# An antibody Fv against a DUF306 domain

The target is a DUF306 domain-containing protein from Rhodobacterales.

Target sequence: MIRAAALTLLASIPACQADETVARYGAADRLWELQTLNGSALPGPTTLEFQPGGPVSGQAPCNSFSATNTVPYPWFQLSPILATRTACADLDAETAYLDALARMTQSEVREGTLFLRNDDGDEMVFTTSD

Starting Fv, numbered sequentially along each chain: VH: EVQLVESGGGLIQPGGSLRLSCSASEFTLSDYAMTWVRQAPGKGLEWVSIIFPSGRTNYADSVKGRFSISRDDSRNTLYLQMNSLRAEDTAVYYCARHSRGEFGFRRINAMDIWGQGTMVTVSS VL: QSALTQPPSASGSPGQSVTISCTGTRSDVGNLNSVSWYQQHPGKAPKLIISEDSKRPSGVPARFSGSKSGNRASLTVSGLQTEDEADYYCSSFDNFLSRAVFGTGTKVTVL

The predicted pose of the binder on its target:
Amino acid sequence: MIRAAALTLLASIPACQADETVARYGAADRLWELQTLNGSALPGPTTLEFQPGGPVSGQAPCNSFSATNTVPYPWFQLSPILATRTACADLDAETAYLDALARMTQSEVREGTLFLRNDDGDEMVFTTSD
Amino acid sequence: EVQLVESGGGLIQPGGSLRLSCSASEFTLSDYAMTWVRQAPGKGLEWVSIIFPSGRTNYADSVKGRFSISRDDSRNTLYLQMNSLRAEDTAVYYCARHSRGEFGFRRINAMDIWGQGTMVTVSS
Amino acid sequence: QSALTQPPSASGSPGQSVTISCTGTRSDVGNLNSVSWYQQHPGKAPKLIISEDSKRPSGVPARFSGSKSGNRASLTVSGLQTEDEADYYCSSFDNFLSRAVFGTGTKVTVL
């Protein structure tokens, strides 16, 4: 008498149908590096990463940070940014970077380039080398 | 024609207040970033303040806390409220419009339309 | 005072060329981005002559040209004419402070 054990398969399928964020439209699984904020470079690091379902994280000049973006592409809206609290020589650049991110309302992914924009005409341009 | 006209300048004593106006013709003020620039007699241009389409503002350190930029969209008019005036605030004040890119969503830093200016003299 | 540095004066005879420099402060190269140039005749408002480093607005003569490399921008006025006698200002946007910055100004004299 052999007892068949029913093995319950754990479905690790992400909720892809609920994820209409920029992550699903080309931004996920890439390290985005800021090239320009309103046409100017900032001292680095100035990175941005997206995970499916809304998690957003990165490295600013002094601190790492996290937020969420759950609005559908091509829109963009971060939750309040949570950052570590290290002061460094580039804190003014970090403030400019994080404040700009918090003001962005639109996104566009075009091959290896990410654009963030708002109605004030601000623009952040990121690239990735994948 | 696309035009900016400043008014409200004059002679005022130190510590006094004055409000400048800038009327826009043939474009919607709230679609553009708008800036006040001043020029003291015989001196160069100095940026004073900016207001963005969203209503967000910024100021030069020399005027922060004393000056306030605003606009009235129903009158298509930009304002500069100047309080606690000092002799070093004596200047011609210009309003200027920042241009937008050809597709209309990108701010360009260049100021493409200027008014003729209004003179503010702060003297005892 | 974090103004952009310009020579106080420049001069040339009619038909010659004059080049005006515009240099950021000792801070990094981020002081110069979308550079614009303005012409101001005595008693008049400034007039935009160069946008986005090298673009001429409609109605600006082709003898005005702009360029930028690193922390230095230049305005060249070729084929100098008497009406080019004016003050010239560069401007850039300070991305840390989100504000415009003007150069110290250059008086161009036509001899």
């Amino acid at each position: 008498m052999i007892r068949a054990a029913a093995l319950t398969l754990l479905a690790s399928i992400p909720a892809c149908q609920a994820d209409e964020t920029v992550a699903r439209y080309g931004a996920a699984d890439r390290l985005w590096e800021l090239q320009t904020l309103n046409g100017s470079a900032l001292p680095g690091p100035t990175t941005l990463e997206f995970q499916p379902g809304g998690p957003v994280s990165g490295q600013a000049p002094c601190n790492s940070f996290s937020a969420t973006n759950t609005v559908p592409y091509p829109w963009f809206q971060l939750s309040p940014i949570l950052a570590t609290r290290t002061a460094c020589a580039d804190l003014d650049a970090e403030t400019a970077y994080l404040d700009a991110l918090a003001r962005m309302t639109q996104s566009e992914v075009r091959e290896g380039t990410l654009f963030l924009r708002n109605d004030d005409g601000d623009e952040m341009v990121f690239t990735t080398s994948d | 024609e696309v035009q900016l006209v400043e008014s409200g300048g004059g002679l005022i004593q130190p510590g006094g207040s004055l409000r400048l106006s800038c009327s826009a013709s043939e474009f919607t003020l709230s679609d553009y970033a708008m800036t006040w620039v001043r020029q003291a007699p015989g001196k160069g241009l100095e940026w004073v303040s900016i207001i963005f389409p969203s209503g967000r503002t910024n100021y030069a350190d020399s005027v922060k806390g004393r000056f306030s930029i605003s606009r009235d969209d129903s009158r298509n008019t930009l304002y500069l409220q100047m309080n606690s005036l000092r002799a070093e605030d004596t200047a011609v004040y210009y309003c200027a419009r920042h241009s937008r890119g050809e597709f209309g969503f990108r701010r360009i830093n260049a100021m493409d339309i200027w008014g003729q200016g209004t003179m503010v003299t702060v003297s005892s | 005072q974090s103004a952009l540095t310009q020579p106080p004066s420049a001069s040339g005879s009619p038909g010659q060329s004059v080049t005006i420099s515009c240099t950021g402060t000792r801070s990094d190269v981020g002081n110069l981005n979308s550079v614009s140039w303005y012409q101001q005749h005595p008693g008049k408002a400034p007039k935009l002559i160069i946008s986005e480093d090298s673009k001429r607005p409609s109605g600006v003569p082709a003898r005005f040209s702009g360029s930028k490399s690193g922390n230095r921008a230049s305005l060249t006025v070729s084929g100098l004419q008497t009406e080019d006698e004016a003050d010239y200002y560069c401007s850039s946007f300070d991305n840390f402070l989100s504000r415009a910055v003007f150069g110290t100004g250059t008086k161009v004299t036509v001899l």

The structures and binding effects here are a prediction model's presumably reasonable guesses, and none has been measured.

## CDR-H2 and CDR-L3

Carrying VH p.Pro53Arg and VL p.Asn95Gln, the first design forms a stronger predicted interaction with the target than the starting Fv does. In CDR-H2, VH Pro53 rests against target Asp120, whereas arginine forms a salt bridge with Asp119 (residues without VH or VL are the target's). In CDR-L3, the longer VL Gln95 trades a hydrogen bond to Ser40 for bonds to Asn38, Asp120 and Asp122. The pose shifts, and VH Arg107 loses its bonds to the target backbone. Both new side chains plausibly suit this acidic loop, and the pair becomes the incumbent, the best design so far.

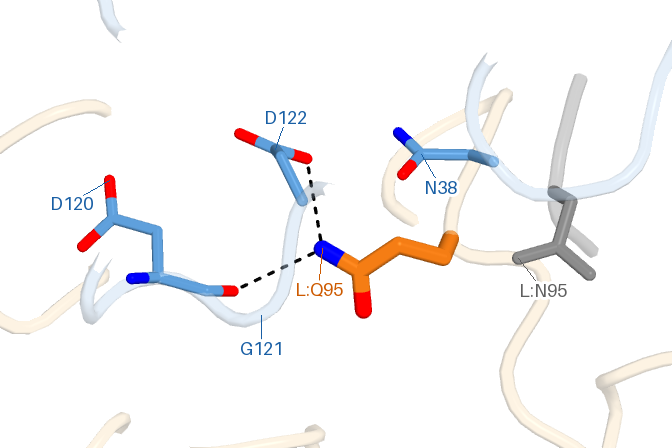
VL p.Asn95Gln near Asn38, Asp120, Gly121 and Asp122, with the old binder laid onto the new pose, the old side chain gray, the new one orange and target residues blue. Each close-up shows one of several predicted models, with close polar atoms joined by dashes; a bond that most other predictions lack is treated as absent in the text.

With VH p.Ile108Gly and VL p.Phe96Tyr installed, the binder is expected to prove far inferior. No reliable pose emerges. In the incumbent, VL Phe96 lies against Leu37, Asn38, Ser40 and Leu42, while VH Ile108 only grazes Asp120. The added hydroxyl may fit poorly among the leucines, or glycine may loosen CDR-H3.

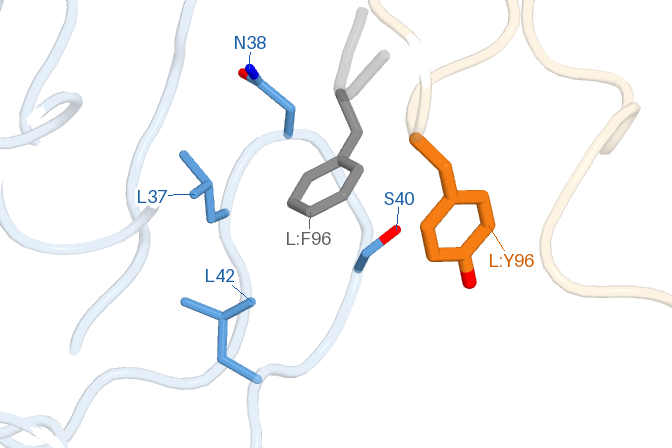
VL p.Phe96Tyr laid onto the earlier pose, near Leu37, Asn38, Ser40 and Leu42.

## CDR-H3 and the neighbouring loops

Given VH p.Arg106Leu and VH p.Arg107Met, the binder is predicted to bind less readily. VH Leu106 still touches Asp119, but its backbone hydrogen bond moves there from Gly121, and VH Met107 loses arginine's faint touch on Gly121. The pose shifts, costing VH Ser54 its backbone bond to Asp120. Removing two positive charges beside an acidic loop may explain the decline.

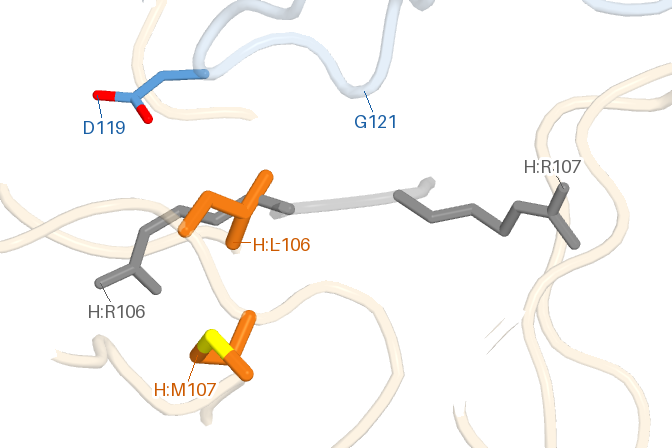
VH p.Arg106Leu and VH p.Arg107Met near Asp119 and Gly121.

Seemingly, the variant with VH p.Arg53Asn and VH p.Phe105Glu has a far lower predicted affinity than the incumbent. Its placement on the target is uncertain. Asparagine cannot keep the salt bridge to Asp119, and glutamate puts a negative charge where VH Phe105 brushes Glu123. Both changes probably work against the charge match.

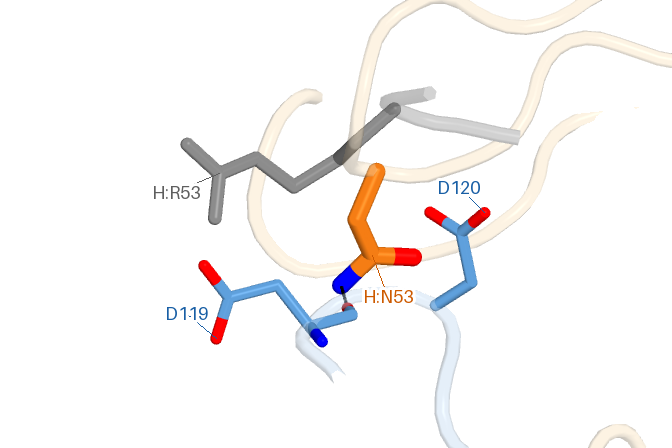
VH p.Arg53Asn near Asp119 and Asp120.

Were the binder to take on VH p.Phe105Ser and VL p.Asn31Gln, the expected result would be essentially no change in binding. The old residues only skim Glu123 and Gly39, respectively, and neither replacement makes a lasting contact. The phenyl ring apparently contributes little here. The incumbent stays.

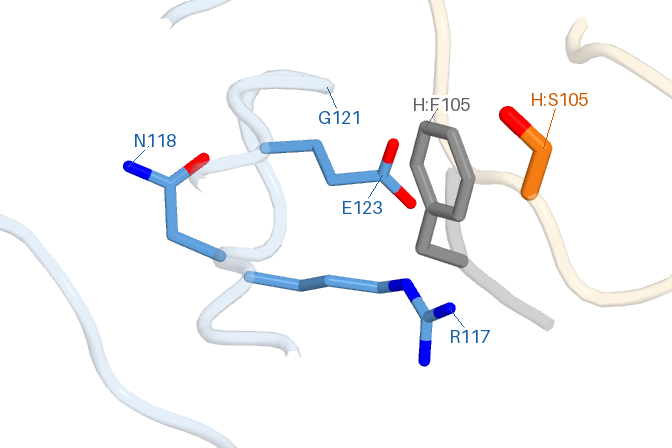
VH p.Phe105Ser near Arg117, Asn118, Gly121 and Glu123.

## Around the target's Asp119 and Asp120

Carrying VH p.Phe52Trp and VL p.Phe96Leu, the binder forms a much weaker modelled interaction than the incumbent. VH Trp52 still leans on Asp120, but VL Leu96 hardly reaches Leu37, Ser40 and Leu42, which phenylalanine covers. The pose moves, and VL Gln95 loses its hydrogen bonds to Asn38 and the Asp120 backbone. Either the bulkier ring or the shorter leucine could unseat it.

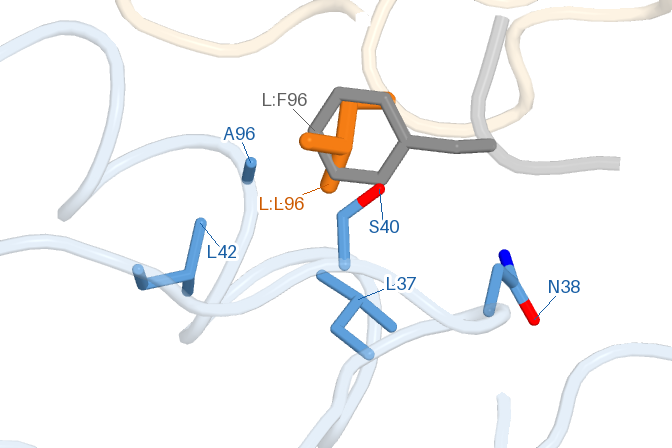
VL p.Phe96Leu near Leu37, Asn38, Ser40, Leu42 and Ala96.

With VH p.Ser54Tyr and VH p.Phe105Ala installed, the binder is predicted to be markedly inferior. It finds no dependable docking position. VH Ser54 normally hydrogen-bonds to Asp120 through both backbone and side chain, an arrangement a large ring would struggle to keep. Since serine has already replaced VH Phe105 without apparent cost, suspicion falls on the tyrosine.

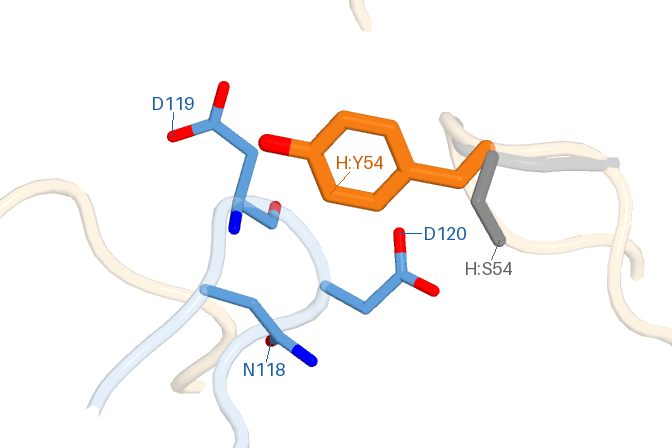
VH p.Ser54Tyr laid onto the earlier pose, near Asn118, Asp119 and Asp120.

Given VH p.Arg106Asn and VL p.Leu32Phe, the binder is computed to bind about as before. VH Asn106 keeps contact with Asp119 and hydrogen-bonds to it, in place of arginine's backbone bond to Gly121. Neither residue at VL 32 steadily reaches the target. The charge at VH 106 thus seems dispensable, and the incumbent is unchanged.

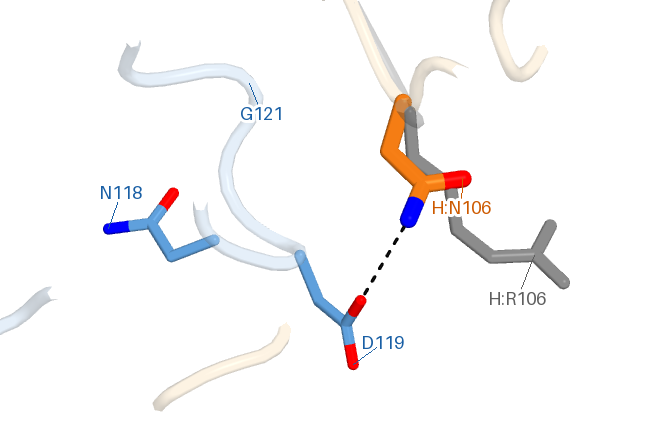
VH p.Arg106Asn near Asn118, Asp119 and Gly121.

## CDR-H3 and the target's Arg117 to Glu123 segment

The variant with VH p.Phe105Trp, VH p.Arg106Ser and VH p.Ile108Val has, seemingly, a higher predicted affinity than the incumbent. Where phenylalanine only brushes Glu123, VH Trp105 spreads over Arg117, Gly121 and Glu123 and hydrogen-bonds to the Asp122 backbone. VH Ser106 gives up arginine's contact with Asp119, VH Val108 still just grazes Asp120, and VH Arg53 gains a backbone bond to Asp120. The indole, a broad ring with a hydrogen-bond donor, is a plausible source of the gain, though it is never tested alone. All three mutations enter the incumbent.

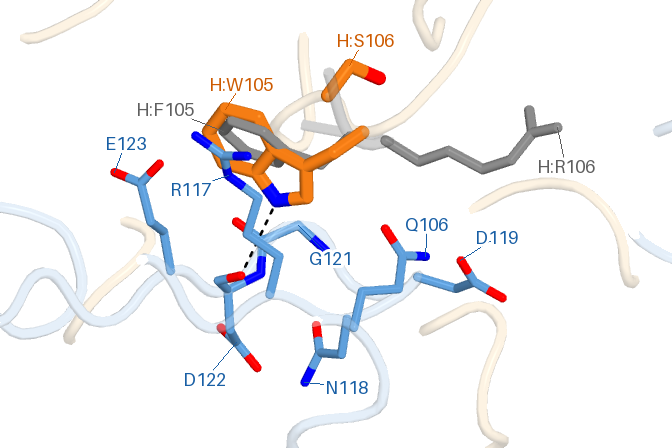
VH p.Phe105Trp and VH p.Arg106Ser near Arg117, Asp119, Gly121, Asp122 and Glu123.

Were the binder to adopt VH p.Ser54Arg, VH p.Arg107Asp and VH p.Val108Ile, a large loss of binding would be expected. The complex cannot be placed with confidence. The isoleucine merely restores an earlier residue, so the others are likelier causes. Arginine complements Asp120 in charge but may be too large for serine's place, while VH Asp107 brings a negative charge near Glu123.

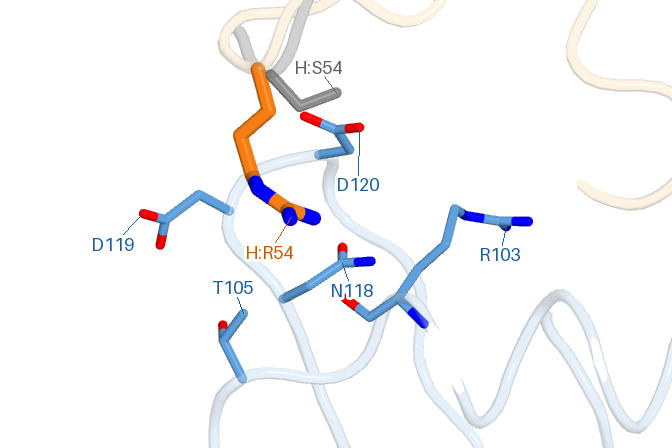
VH p.Ser54Arg laid onto the earlier pose, near Arg103, Asn118, Asp119 and Asp120.

## The light chain and the target's Leu37 to Leu42 segment

Carrying VH p.Phe52Leu and VL p.Phe96Pro, the binder forms a far weaker predicted interaction. VH Leu52 keeps the contact with Asp120, but VL Pro96 touches only Asn38, abandoning Leu37, Ser40 and Leu42. VL Gln95 also loses its backbone bond to Asn38. Proline, short and rigid, may both uncover the leucines and distort CDR-L3.

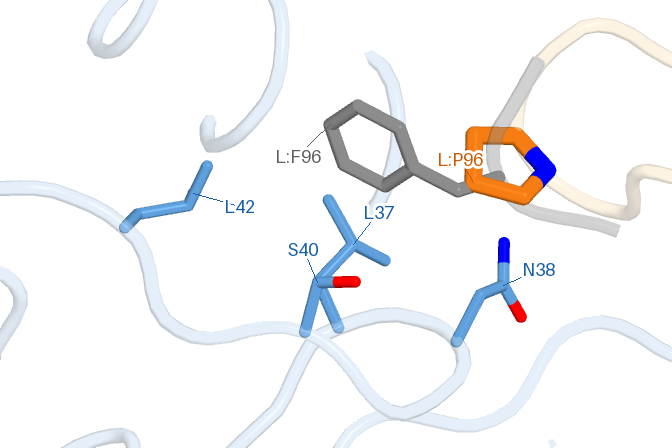
VL p.Phe96Pro near Leu37, Asn38, Ser40 and Leu42.

With VH p.Trp105Phe, VL p.Gln95Val and VL p.Phe96Leu installed, the binder is expected to prove much inferior. No convincing pose results. Phenylalanine lacks the indole's donor, valine cannot make glutamine's side-chain bonds to Asp120 and Asp122, and leucine has earlier fallen short of Leu37 and Leu42. Their shares of the loss cannot be separated.

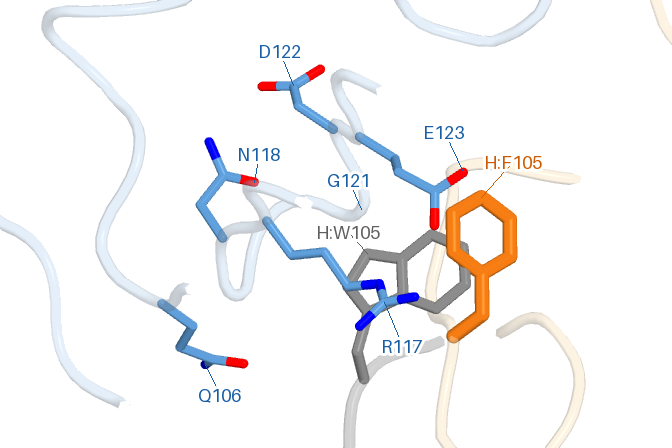
VH p.Trp105Phe near Arg117, Gly121, Asp122 and Glu123.

Given VL p.Leu32Tyr and VL p.Phe96Met, the binder is predicted to bind more readily. In CDR-L1, VL Tyr32 settles against Asn38 and Gly39, where leucine has no stable contact. VL Met96 holds Leu37 and touches Asn38 but releases Ser40 and Leu42, and VH Arg53 loses its backbone bond to Asp120. Perhaps the unbranched, flexible methionine reaches Leu37 better than leucine or proline does, while tyrosine widens the footprint. Both mutations join the incumbent.

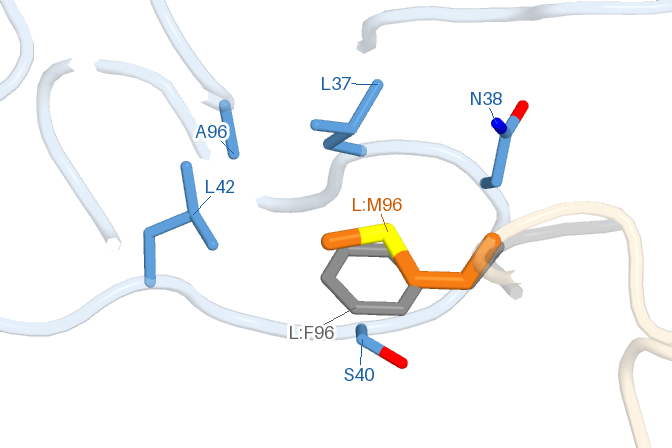
VL p.Phe96Met near Leu37, Asn38, Ser40, Leu42 and Ala96.

## Both chains across the two target loops

Seemingly, the predicted affinity of the variant with VH p.His52 in place of phenylalanine (p.Phe52His), VL p.Tyr32Lys and VL p.Gln95Met is far lower than the incumbent's. VH His52 still meets Asp120, but VL Lys32 keeps only Gly39. VL Met95 fills glutamine's space without its hydrogen bonds to Asp120 and Asp122, and the VH Arg53 salt bridge disappears. Shape alone appears insufficient beside this polar loop.

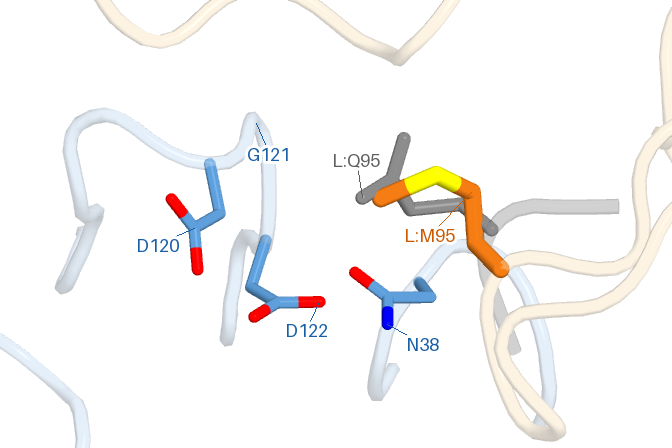
VL p.Gln95Met near Asn38, Asp120, Gly121 and Asp122.

Were the binder to take on VH p.Phe52Tyr, VH p.Trp105Arg and VH p.Arg107Leu, the modelled result would be a severe loss of binding. VH Tyr52 stays on Asp120, and VH Leu107 gains a backbone bond to Gly121. However, VH Arg105 exchanges the indole's broad contact and hydrogen bonds for a position against Arg117, where like charges probably repel. The pose shifts, parting VH Arg53 from its salt bridge and VL Tyr32 from Asn38.

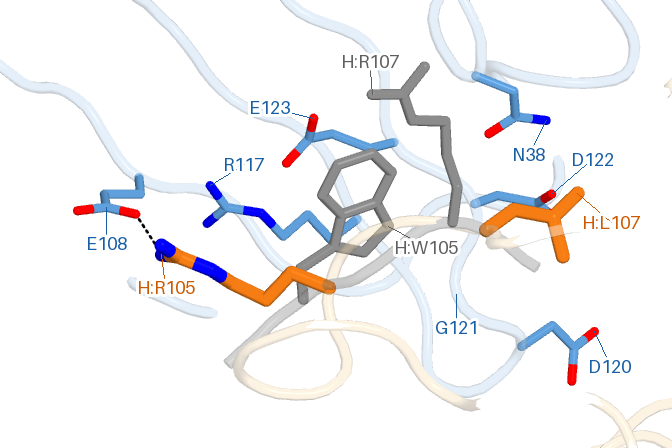
VH p.Trp105Arg and VH p.Arg107Leu near Arg117, Gly121, Asp122 and Glu123, with the old binder laid onto the new pose.

Carrying VH p.Ser54Asp and VL p.Tyr32Phe, the binder forms a much weaker computed interaction. Its pose is unresolved. Aspartate sets a negative charge where serine hydrogen-bonds to Asp120, so repulsion is a likely cause. Losing the VL Tyr32 hydroxyl near Asn38 and Gly39 may also contribute.

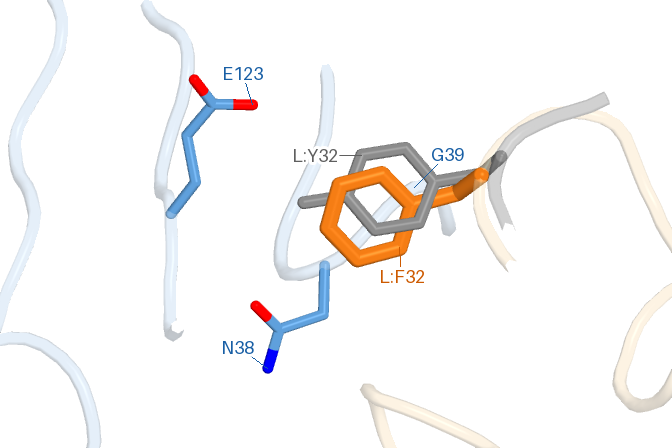
VL p.Tyr32Phe laid onto the earlier pose, near Asn38, Gly39 and Glu123.

With VH p.Phe52Tyr, VH p.Arg56Ile and VL p.Tyr32Met installed, the binder is predicted to be greatly inferior. No trustworthy arrangement is found. VH Arg56 forms salt bridges with Asp120 and Asp122 despite lying close to Arg103, and isoleucine cannot replace them. That loss is a plausible cause, though the ring changes beside Asp120 and Asn38 may also matter.

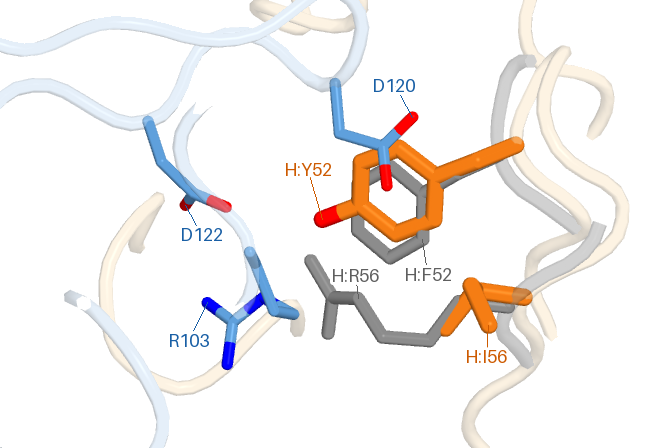
VH p.Arg56Ile and VH p.Phe52Tyr laid onto the earlier pose, near Arg103, Asp120 and Asp122.

## The whole interface

The best design is the incumbent carrying VH p.Pro53Arg, p.Phe105Trp, p.Arg106Ser and p.Ile108Val with VL p.Leu32Tyr, p.Asn95Gln and p.Phe96Met. It is predicted to bind far better than the starting Fv, through a confidently modelled interface.

Final sequence: VH: EVQLVESGGGLIQPGGSLRLSCSASEFTLSDYAMTWVRQAPGKGLEWVSIIFRSGRTNYADSVKGRFSISRDDSRNTLYLQMNSLRAEDTAVYYCARHSRGEFGWSRVNAMDIWGQGTMVTVSS VL: QSALTQPPSASGSPGQSVTISCTGTRSDVGNYNSVSWYQQHPGKAPKLIISEDSKRPSGVPARFSGSKSGNRASLTVSGLQTEDEADYYCSSFDQMLSRAVFGTGTKVTVL

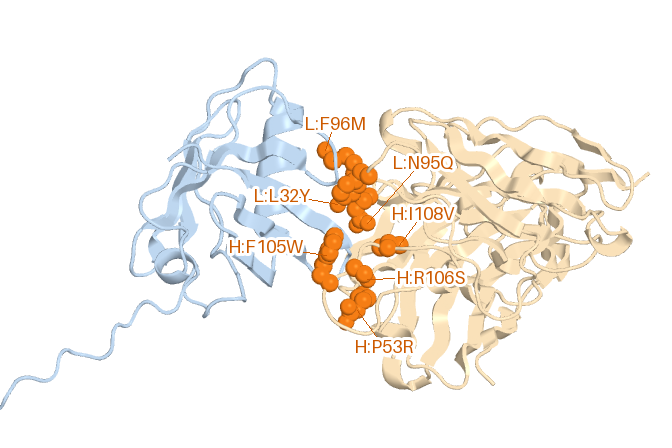
The final complex, with the target pale blue, the binder pale orange and side chains that differ from the start as orange spheres.

The predictions favor a binder that surrounds the target's acidic Asp119 to Asp122 stretch with positive charges and hydrogen-bond donors: VH Arg53 for Asp119, VH Arg56 for Asp120 and Asp122, a small serine at VH 54, and glutamine at VL 95. They favor keeping VH Phe52 against Asp120 and a broad tryptophan at VH 105 across Arg117 to Glu123. On the neighbouring loop, they favor VL Tyr32 over Asn38 and Gly39, paired with a flexible, hydrophobic VL Met96 on Leu37. VH 106 accepts small polar residues.

The predictions disfavor negative charges near the acidic stretch, a positive charge facing Arg117, bulk at VH 54, nonpolar residues at VL 95, and leucine, proline or tyrosine at VL 96. Every design replacing VH Phe52 or VH Arg107 also fares worse. Because mutations always arrive together, each single-position preference remains an inference.